Target, the protein component of ribonuclease P from unclassified Gammaproteobacteria: MPVTEDFPRAARLLRPSEFRRVFACRKVRQNRLFRIHLAPPPGPVKAGSARIGLAIARRAVRHAHDRNRIKRTVRESFRRRRGRVLPGDYVVTANPAAATASPTELRAALDHLWQSLELK

Starting binder, a 119-residue nanobody numbered sequentially along its chain: QVQLQESGGGLVQAGGSLRLSCAASGSITGLKKMGWYRQAPGKLRELVAAIKSSGSINYADSVKGRFTISRDNAKNTVYLQMNSLKAEDTAVYYCNAAFSNPHFSDEYWGQGTQVTVSS

Modelled complex:
């Protein structure tokens, strides 16, 4: 059974300092719709230790209901893949094109990015 | 991993010149583009100049004719020669390096170097 489909509170980045640490690594993987900021795990590595933070900016996605919809899509895509993704801390931001993308496009763009970050 | 080291920032009088350097090290095979972005307080980060591995160069309109980007391939270093500096050029300048493949791109950013242009 994949452990990866639980989304416990410990799998989330919640503190501003956690976000700052990820941004300070200055490494990004992106496609047309999303950017994933990457940091190595803060401690010993084990399966299922990938964590996610969301920073969907108003300047990229103007309407709150759209930001909330995108956030839910991001969480769902990560939940499905969390146990296979390389250990680390990830912050997801949206490119402006995400504001007008269909749900199918959003899911595909995220799945491609998470697949590129999976253990081989 | 790729590491970017910026240097050359500082305080300069209006009308003066500075030269910024950014050396790339680490796993640099496949590097497609290097360039400079800047961010002034309260403003968004904006492109200043970029040079592709093809040799193609792009400048922001606000710096054309005053700034020149160049690349030393042997040293994996890009330079930004900034002439005729104006107060509005005051910002933190960030080096950027991009790698692309058909599926995604990886970007690396420098820590930034402050450029301050005084009247």
């Amino acid at each position: 059974m994949p452990v990866t489909e639980d989304f416990p509170r410990a799998a989330r980045l919640l503190r501003p300092s956690e976000f700052r640490r990820v941004f300070a690594c200055r490494k990004v993987r992106q496609n047309r719709l999303f950017r994933i900021h990457l940091a190595p795990p803060p401690g010993p590595v084990k399966a299922g230790s990938a964590r996610i933070g969301l920073a969907i900016a108003r300047r990229a996605v103007r309407h709150a209901h759209d930001r909330n919809r995108i956030k839910r899509t991001v969480r769902e895509s990560f939940r499905r893949r969390r146990g296979r993704v390389l250990p680390g801390d990830y912050v997801v931001t949206a490119n402006p094109a995400a504001a007008t993308a269909s749900p199918t496009e959003l899911r595909a763009a995220l799945d491609h990015l998470w697949q590129s970050l999976e253990l081989k | 991993q790729v590491q970017l080291q910026e240097s050359g920032g500082g305080l300069v009088q209006a009308g003066g010149s500075l030269r910024l350097s950014c050396a790339a090290s680490g796993s640099i095979t496949g590097l497609k583009k290097m360039g400079w972005y800047r961010q002034a307080p309260g403003k968004l980060r904006e492109l200043v100049a970029a040079i592709k591995s093809s040799g193609s160069i792009n400048y922001a309109d606000s710096v054309k004719g005053r700034f020149t980007i160049s690349r030393d391939n042997a040293k994996n270093t890009v330079y930004l020669q900034m002439n005729s500096l104006k107060a509005e050029d005051t910002a933190v300048y960030y080096c950027n390096a991009a790698f692309s493949n058909p599926h995604f791109s990886d970007e690396y950013w420098g820590q930034g170097t402050q450029v301050t242009v005084s009247s």

The site centers on a target strand, K27 to Q30, and the loop residue R26 just before it. All structures and outcomes here are computed, and none has been measured.

The binder lies along this strand, with backbone hydrogen bonds from S105 and E107 in CDR3 and W109 in the framework to target Q30, V28 and R26, respectively. Binder D106 and E107 form salt bridges with target R29 and R35. Binder F104 rests against R29 and the helix residue S116, Y108 against K27, and W109 and Q111 against R26.

Each design is built from and compared with the reference, the best binder so far, beginning with the starting sequence. Edits always refer to the binder.

## Design 1: S105T/E107D

Compared with the reference, S105T/E107D produces much looser predicted binding. Both CDR3 positions pair with the target backbone in the reference, and E107 also reaches the side chain partners Q30 and R35. The variant has no reliable pose. Aspartate keeps the charge but may be too short, though the two edits cannot be separated here.

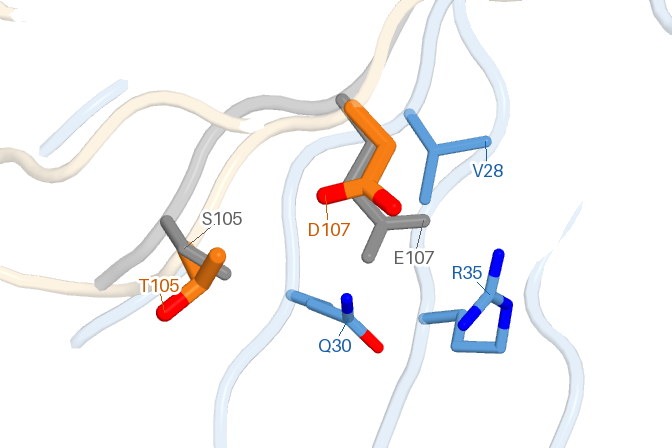
S105T/E107D overlaid on the reference pose near V28, Q30 and R35, with old side chains gray, new ones orange and target residues blue. In every panel, a dashed line is a polar contact in that particular model; only those that persist from model to model count as bonds in the text.

## Design 2: N101G

After N101G, the predicted affinity is higher. This CDR3 position has no lasting target contact before or after, so its contacts offer no explanation. Glycine may let the loop bend more comfortably. N101G joins the reference.

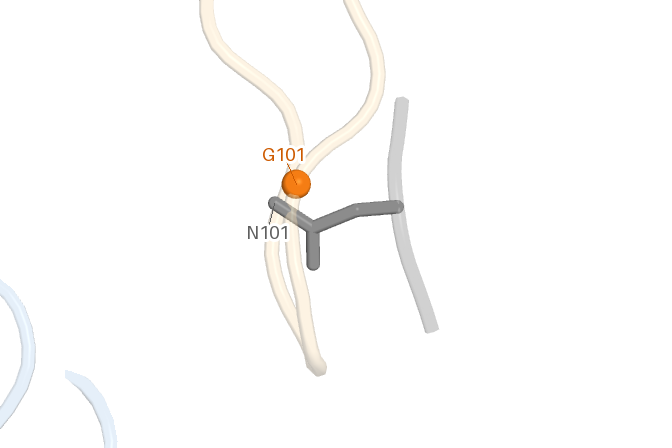
N101G, with no target residue near enough to draw.

## Design 3: D106Y

With D106Y, the complex is expected to be much less stable. D106 lies against target R29 and pairs with its positive charge. Tyrosine is neutral and bulky, and the variant finds no dependable placement, plausibly because the salt bridge cannot form.

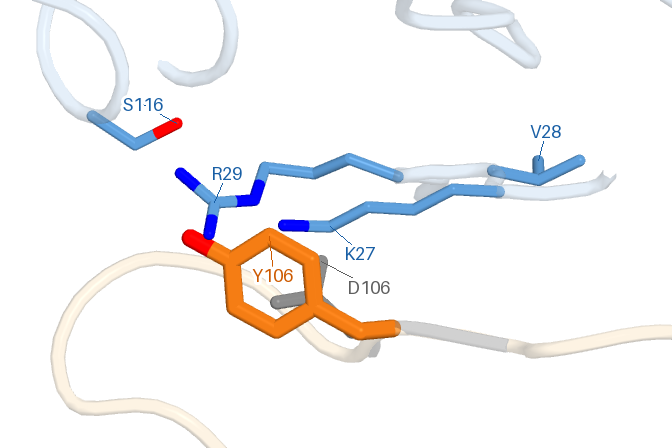
D106Y overlaid on the reference pose near K27, V28, R29 and S116.

## Design 4: Y108W

Y108W gives far looser predicted binding than the reference. CDR3 residue Y108 rests on target K27 and, in this reference, also hydrogen-bonds to it. Tryptophan is larger and lacks the hydroxyl, and the pose becomes uncertain. An aromatic ring alone seems insufficient.

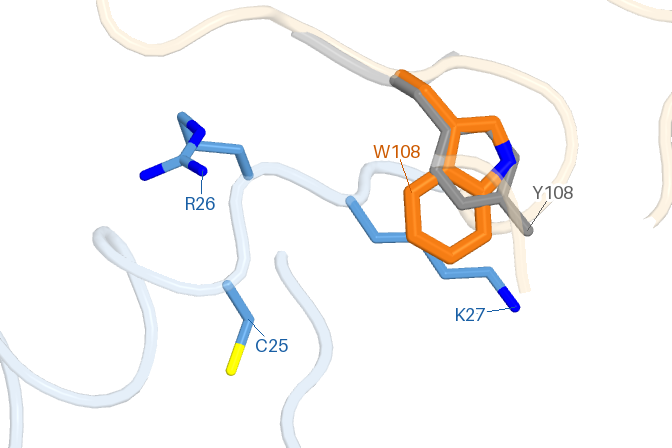
Y108W overlaid on the reference pose near C25, R26 and K27.

## Design 5: E107V

After E107V, the computed affinity is much lower. Valine can supply neither glutamate's hydrogen bond to target Q30 nor its salt bridge with R35, and no convincing pose emerges. In this reference, those polar contacts may help hold CDR3 in place.

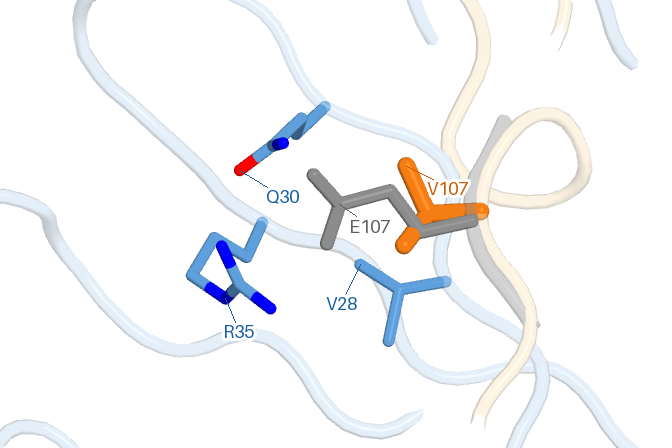
E107V overlaid on the reference pose near V28, Q30 and R35.

## Design 6: D106S/Y108N

If the binder acquires D106S/Y108N, the modelled complex is far less stable. Serine lacks the charge that pairs with target R29, and asparagine lacks the ring that covers K27. The binder's placement is unresolved, and either change could be responsible.

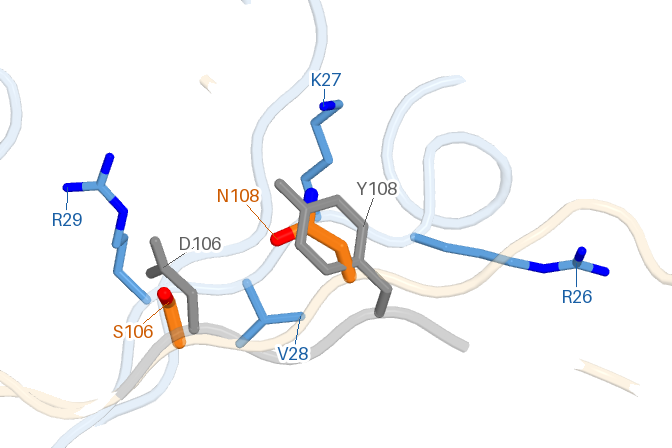
D106S/Y108N with target R26, K27, V28 and R29.

## Design 7: S105N

Relative to the reference, S105N produces much weaker predicted binding. S105 bonds to target Q30 through its backbone, which asparagine could also do, yet the variant cannot be placed with confidence. The contacts leave this unexplained, though asparagine does tend to suit strands poorly.

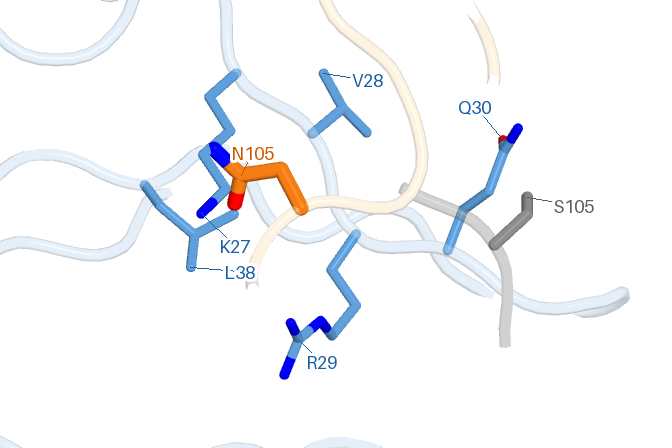
S105N overlaid on the reference pose near K27 to Q30 and L38.

## Design 8: F104A

After F104A, the expected affinity is much lower. The phenylalanine ring in CDR3 touches both R29 on the target strand and S116 on the helix. Alanine leaves only a methyl group, and the pose is unreliable, suggesting that the ring helps anchor the binder.

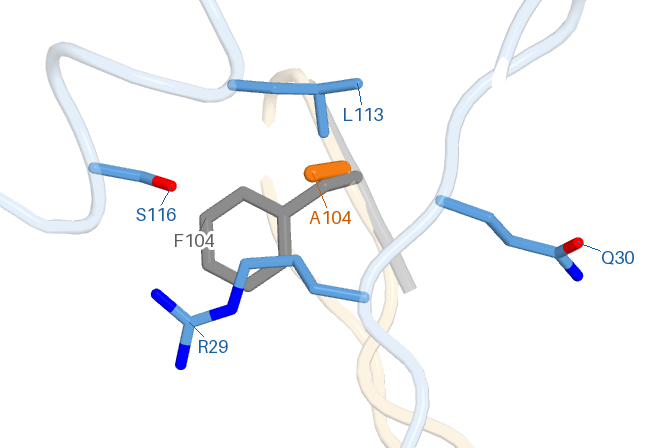
F104A with target R29, Q30, L113 and S116.

## Design 9: S105N/Y108L

With S105N/Y108L, the complex is predicted to be much less stable, without a well-defined pose. Leucine removes the ring and hydroxyl from beside target K27. However, S105N is already very costly alone, so this design says little about leucine.

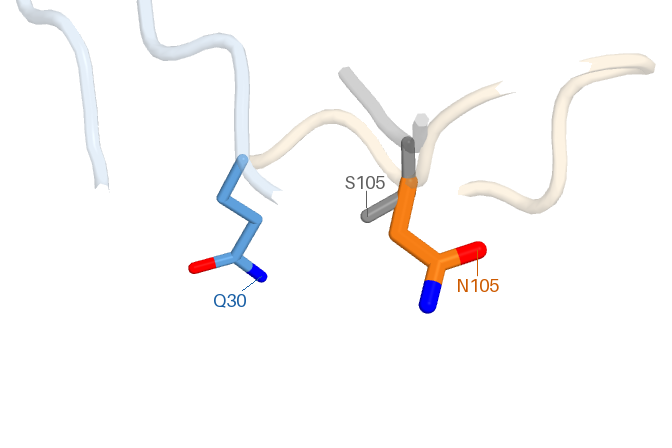
S105N with target Q30.

## Design 10: F104N/S105T

F104N/S105T produces far looser computed binding than the reference. This time the contacts can be read. T105 keeps the backbone bond to target Q30, while N104 still touches R29 but loses S116. As with alanine, the missing ring is the likelier cause, although the edits come together.

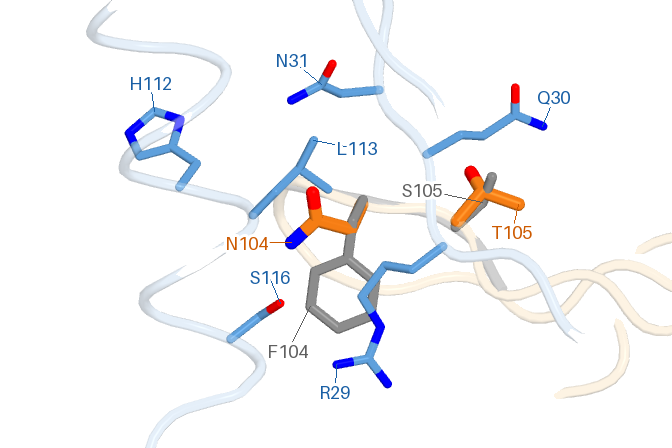
F104N/S105T with target R29, Q30, N31, H112, L113 and S116.

## Design 11: H103N/S105T

After H103N/S105T, the predicted affinity is higher. CDR3 position 103 only grazes target N31 with either side chain, and T105 preserves the backbone bond to Q30, so the contacts do not explain the gain. Threonine's branched side chain may favor a strand shape, but neither edit can take sole credit.

Both join the reference. Since threonine is acceptable here, suspicion for designs 1 and 10 shifts toward E107D and F104N.

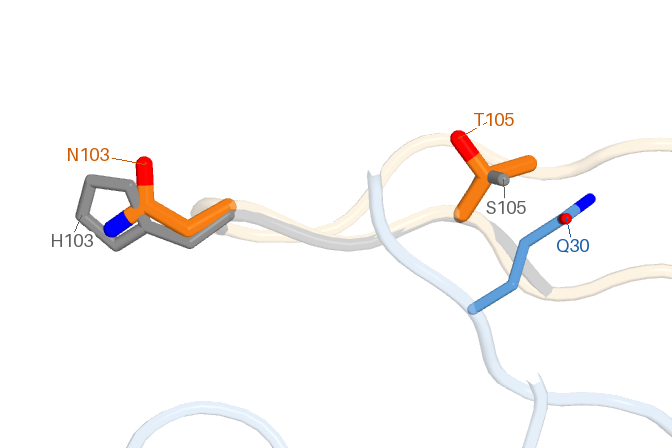
H103N/S105T with target Q30.

## Design 12: I28L/E107V

Once the binder acquires I28L/E107V, the modelled complex is more stable. Binder position 28, in CDR1, makes no persistent target contact with either residue. V107 keeps the backbone bond to target V28 and packs against Q30, giving up glutamate's hydrogen bond to Q30 and salt bridge with R35.

The same E107V is very costly in design 5. The difference must involve I28L, H103N/S105T or both, perhaps through a loop better shaped to pair with the strand. An edit's value depends on the sequence around it. I28L/E107V is carried forward.

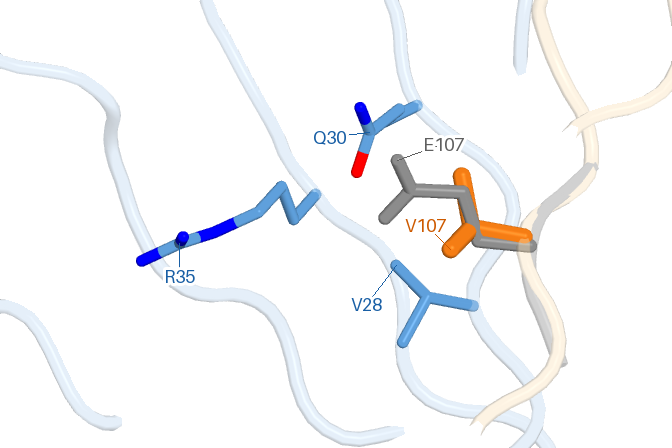
E107V with target V28, Q30 and R35.

## Design 13: K33R/A98E

Compared with the reference, K33R/A98E produces roughly equivalent predicted binding. Neither position 33 in CDR1 nor 98 in CDR3 engages the target steadily, before or after, which may explain why even an added charge matters little. The reference stays.

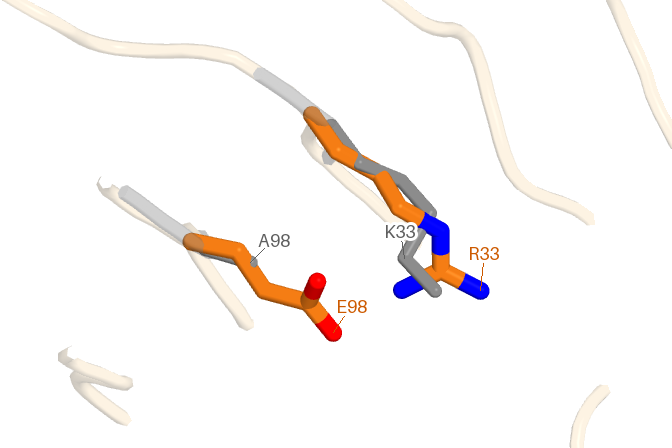
K33R/A98E, with no target residue close enough to show.

## Design 14: K33R/Y108W

After K33R/Y108W, the computed affinity is much lower and the pose uncertain. K33 has no regular target partner, whereas Y108 both covers and hydrogen-bonds to target K27. Given designs 4 and 13, tryptophan is the probable cause.

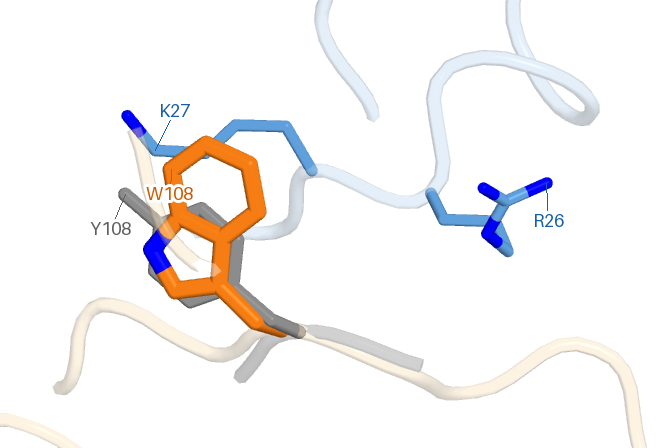
Y108W with target R26 and K27.

## Design 15: D106V/V107Y

With D106V/V107Y, the complex is expected to be far less stable. Valine at 106 cannot form the salt bridge with target R29, and tyrosine at 107 puts a large ring where valine meets Q30. No trustworthy pose remains to tell the effects apart.

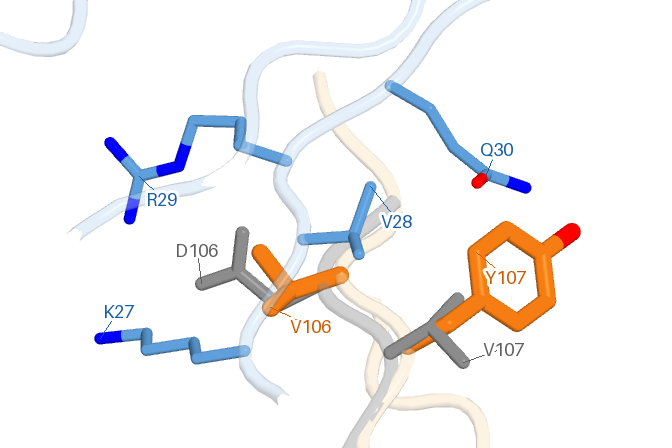
D106V/V107Y overlaid on the reference pose near K27, V28, R29 and Q30.

## Design 16: S53T

S53T gives about the same predicted binding as the reference. The edit adds a methyl group in CDR2, where neither serine nor threonine holds a target contact. It is not carried forward.

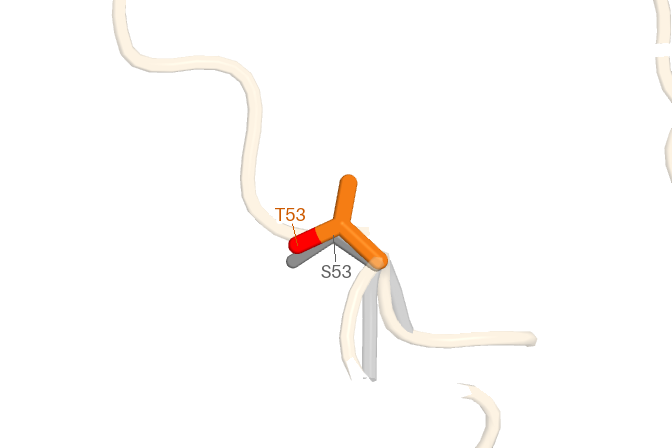
S53T, with no target residue within drawing distance.

## Design 17: F104L/D106S

After F104L/D106S, the predicted affinity is much lower, and the binder has no secure placement. Both original residues contact target R29, one with a ring and one with a charge. Leucine stays hydrophobic and serine polar, but the pair probably leaves that arginine poorly held.

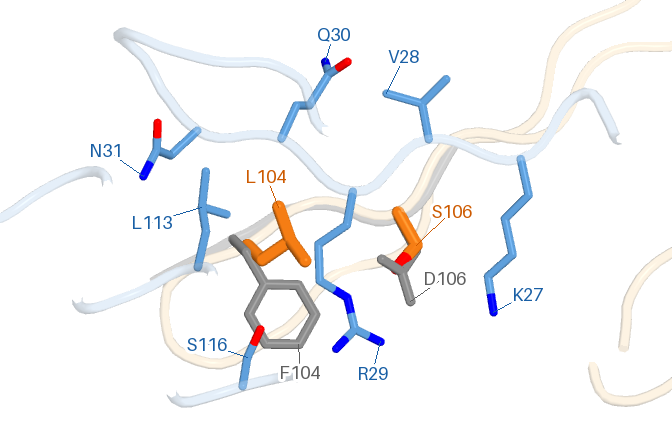
F104L/D106S overlaid on the reference pose near K27 to N31, L113 and S116.

## Design 18: F104I/Y108Q

Assuming the binder acquires F104I/Y108Q, the modelled complex is much less stable. The edits remove two rings, one against target R29 and S116 and one against K27. The pose is doubtful, and the cost cannot be assigned to either edit alone.

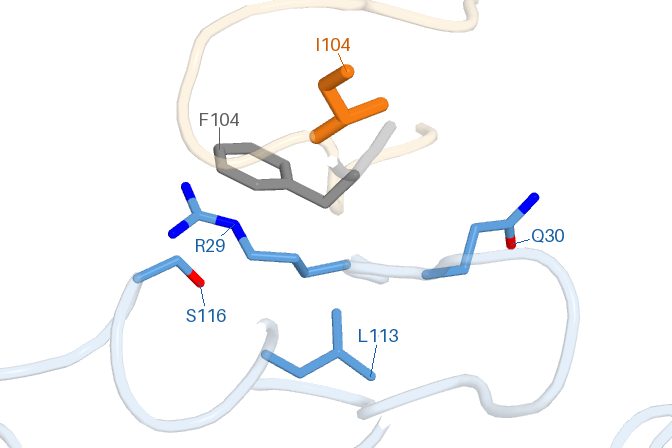
F104I overlaid on the reference pose near R29, Q30, L113 and S116.

## The resulting binder

The best binder overall is design 12: QVQLQESGGGLVQAGGSLRLSCAASGSLTGLKKMGWYRQAPGKLRELVAAIKSSGSINYADSVKGRFTISRDNAKNTVYLQMNSLKAEDTAVYYCNAAFSGPNFTDVYWGQGTQVTVSS

It carries I28L/N101G/H103N/S105T/E107V and is predicted to bind far better than the start, with a confidently modelled interface. All three backbone pairings persist. In this final model, binder N103 also rests against target H112, and framework L44 against target R59.

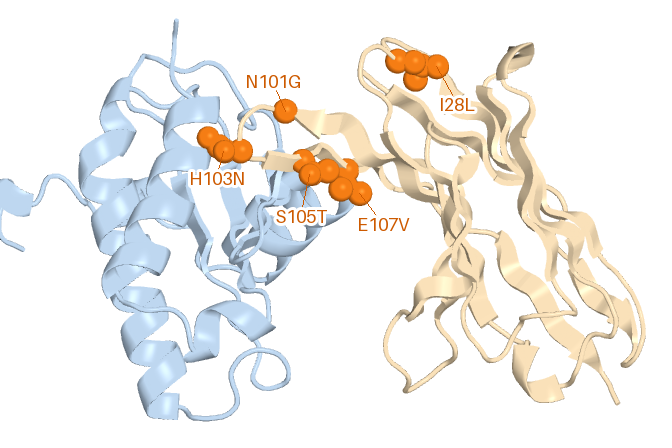
The final complex, with the target pale blue, the binder pale orange and side chains that differ from the start as orange spheres.

## What this target wants

The predictions favor a binder that pairs its backbone with target Q30, V28 and R26 through positions 105, 107 and 109, and meets the nearby basic side chains with rings and an acid. They favor phenylalanine at 104 against R29 and S116, aspartate at 106 for the R29 salt bridge, and tyrosine at 108 against K27. Every design that replaces one of these three fares far worse, although only F104A, D106Y and Y108W are tested alone. W109 and Q111 contact R26 but are never varied.

At 105, the predictions favor a small hydroxyl side chain, serine or threonine, and disfavor asparagine. At 107, either glutamate reaching R35 or valine against Q30 can serve, but valine is favored only alongside I28L and H103N/S105T. Glycine is favored at 101, while the edits tried at 33 and 98 together, and at 53, bring no clear gain. The changes to avoid are removing the charge at 106, replacing either ring, even tyrosine with tryptophan, and introducing valine at 107 without its accompanying edits.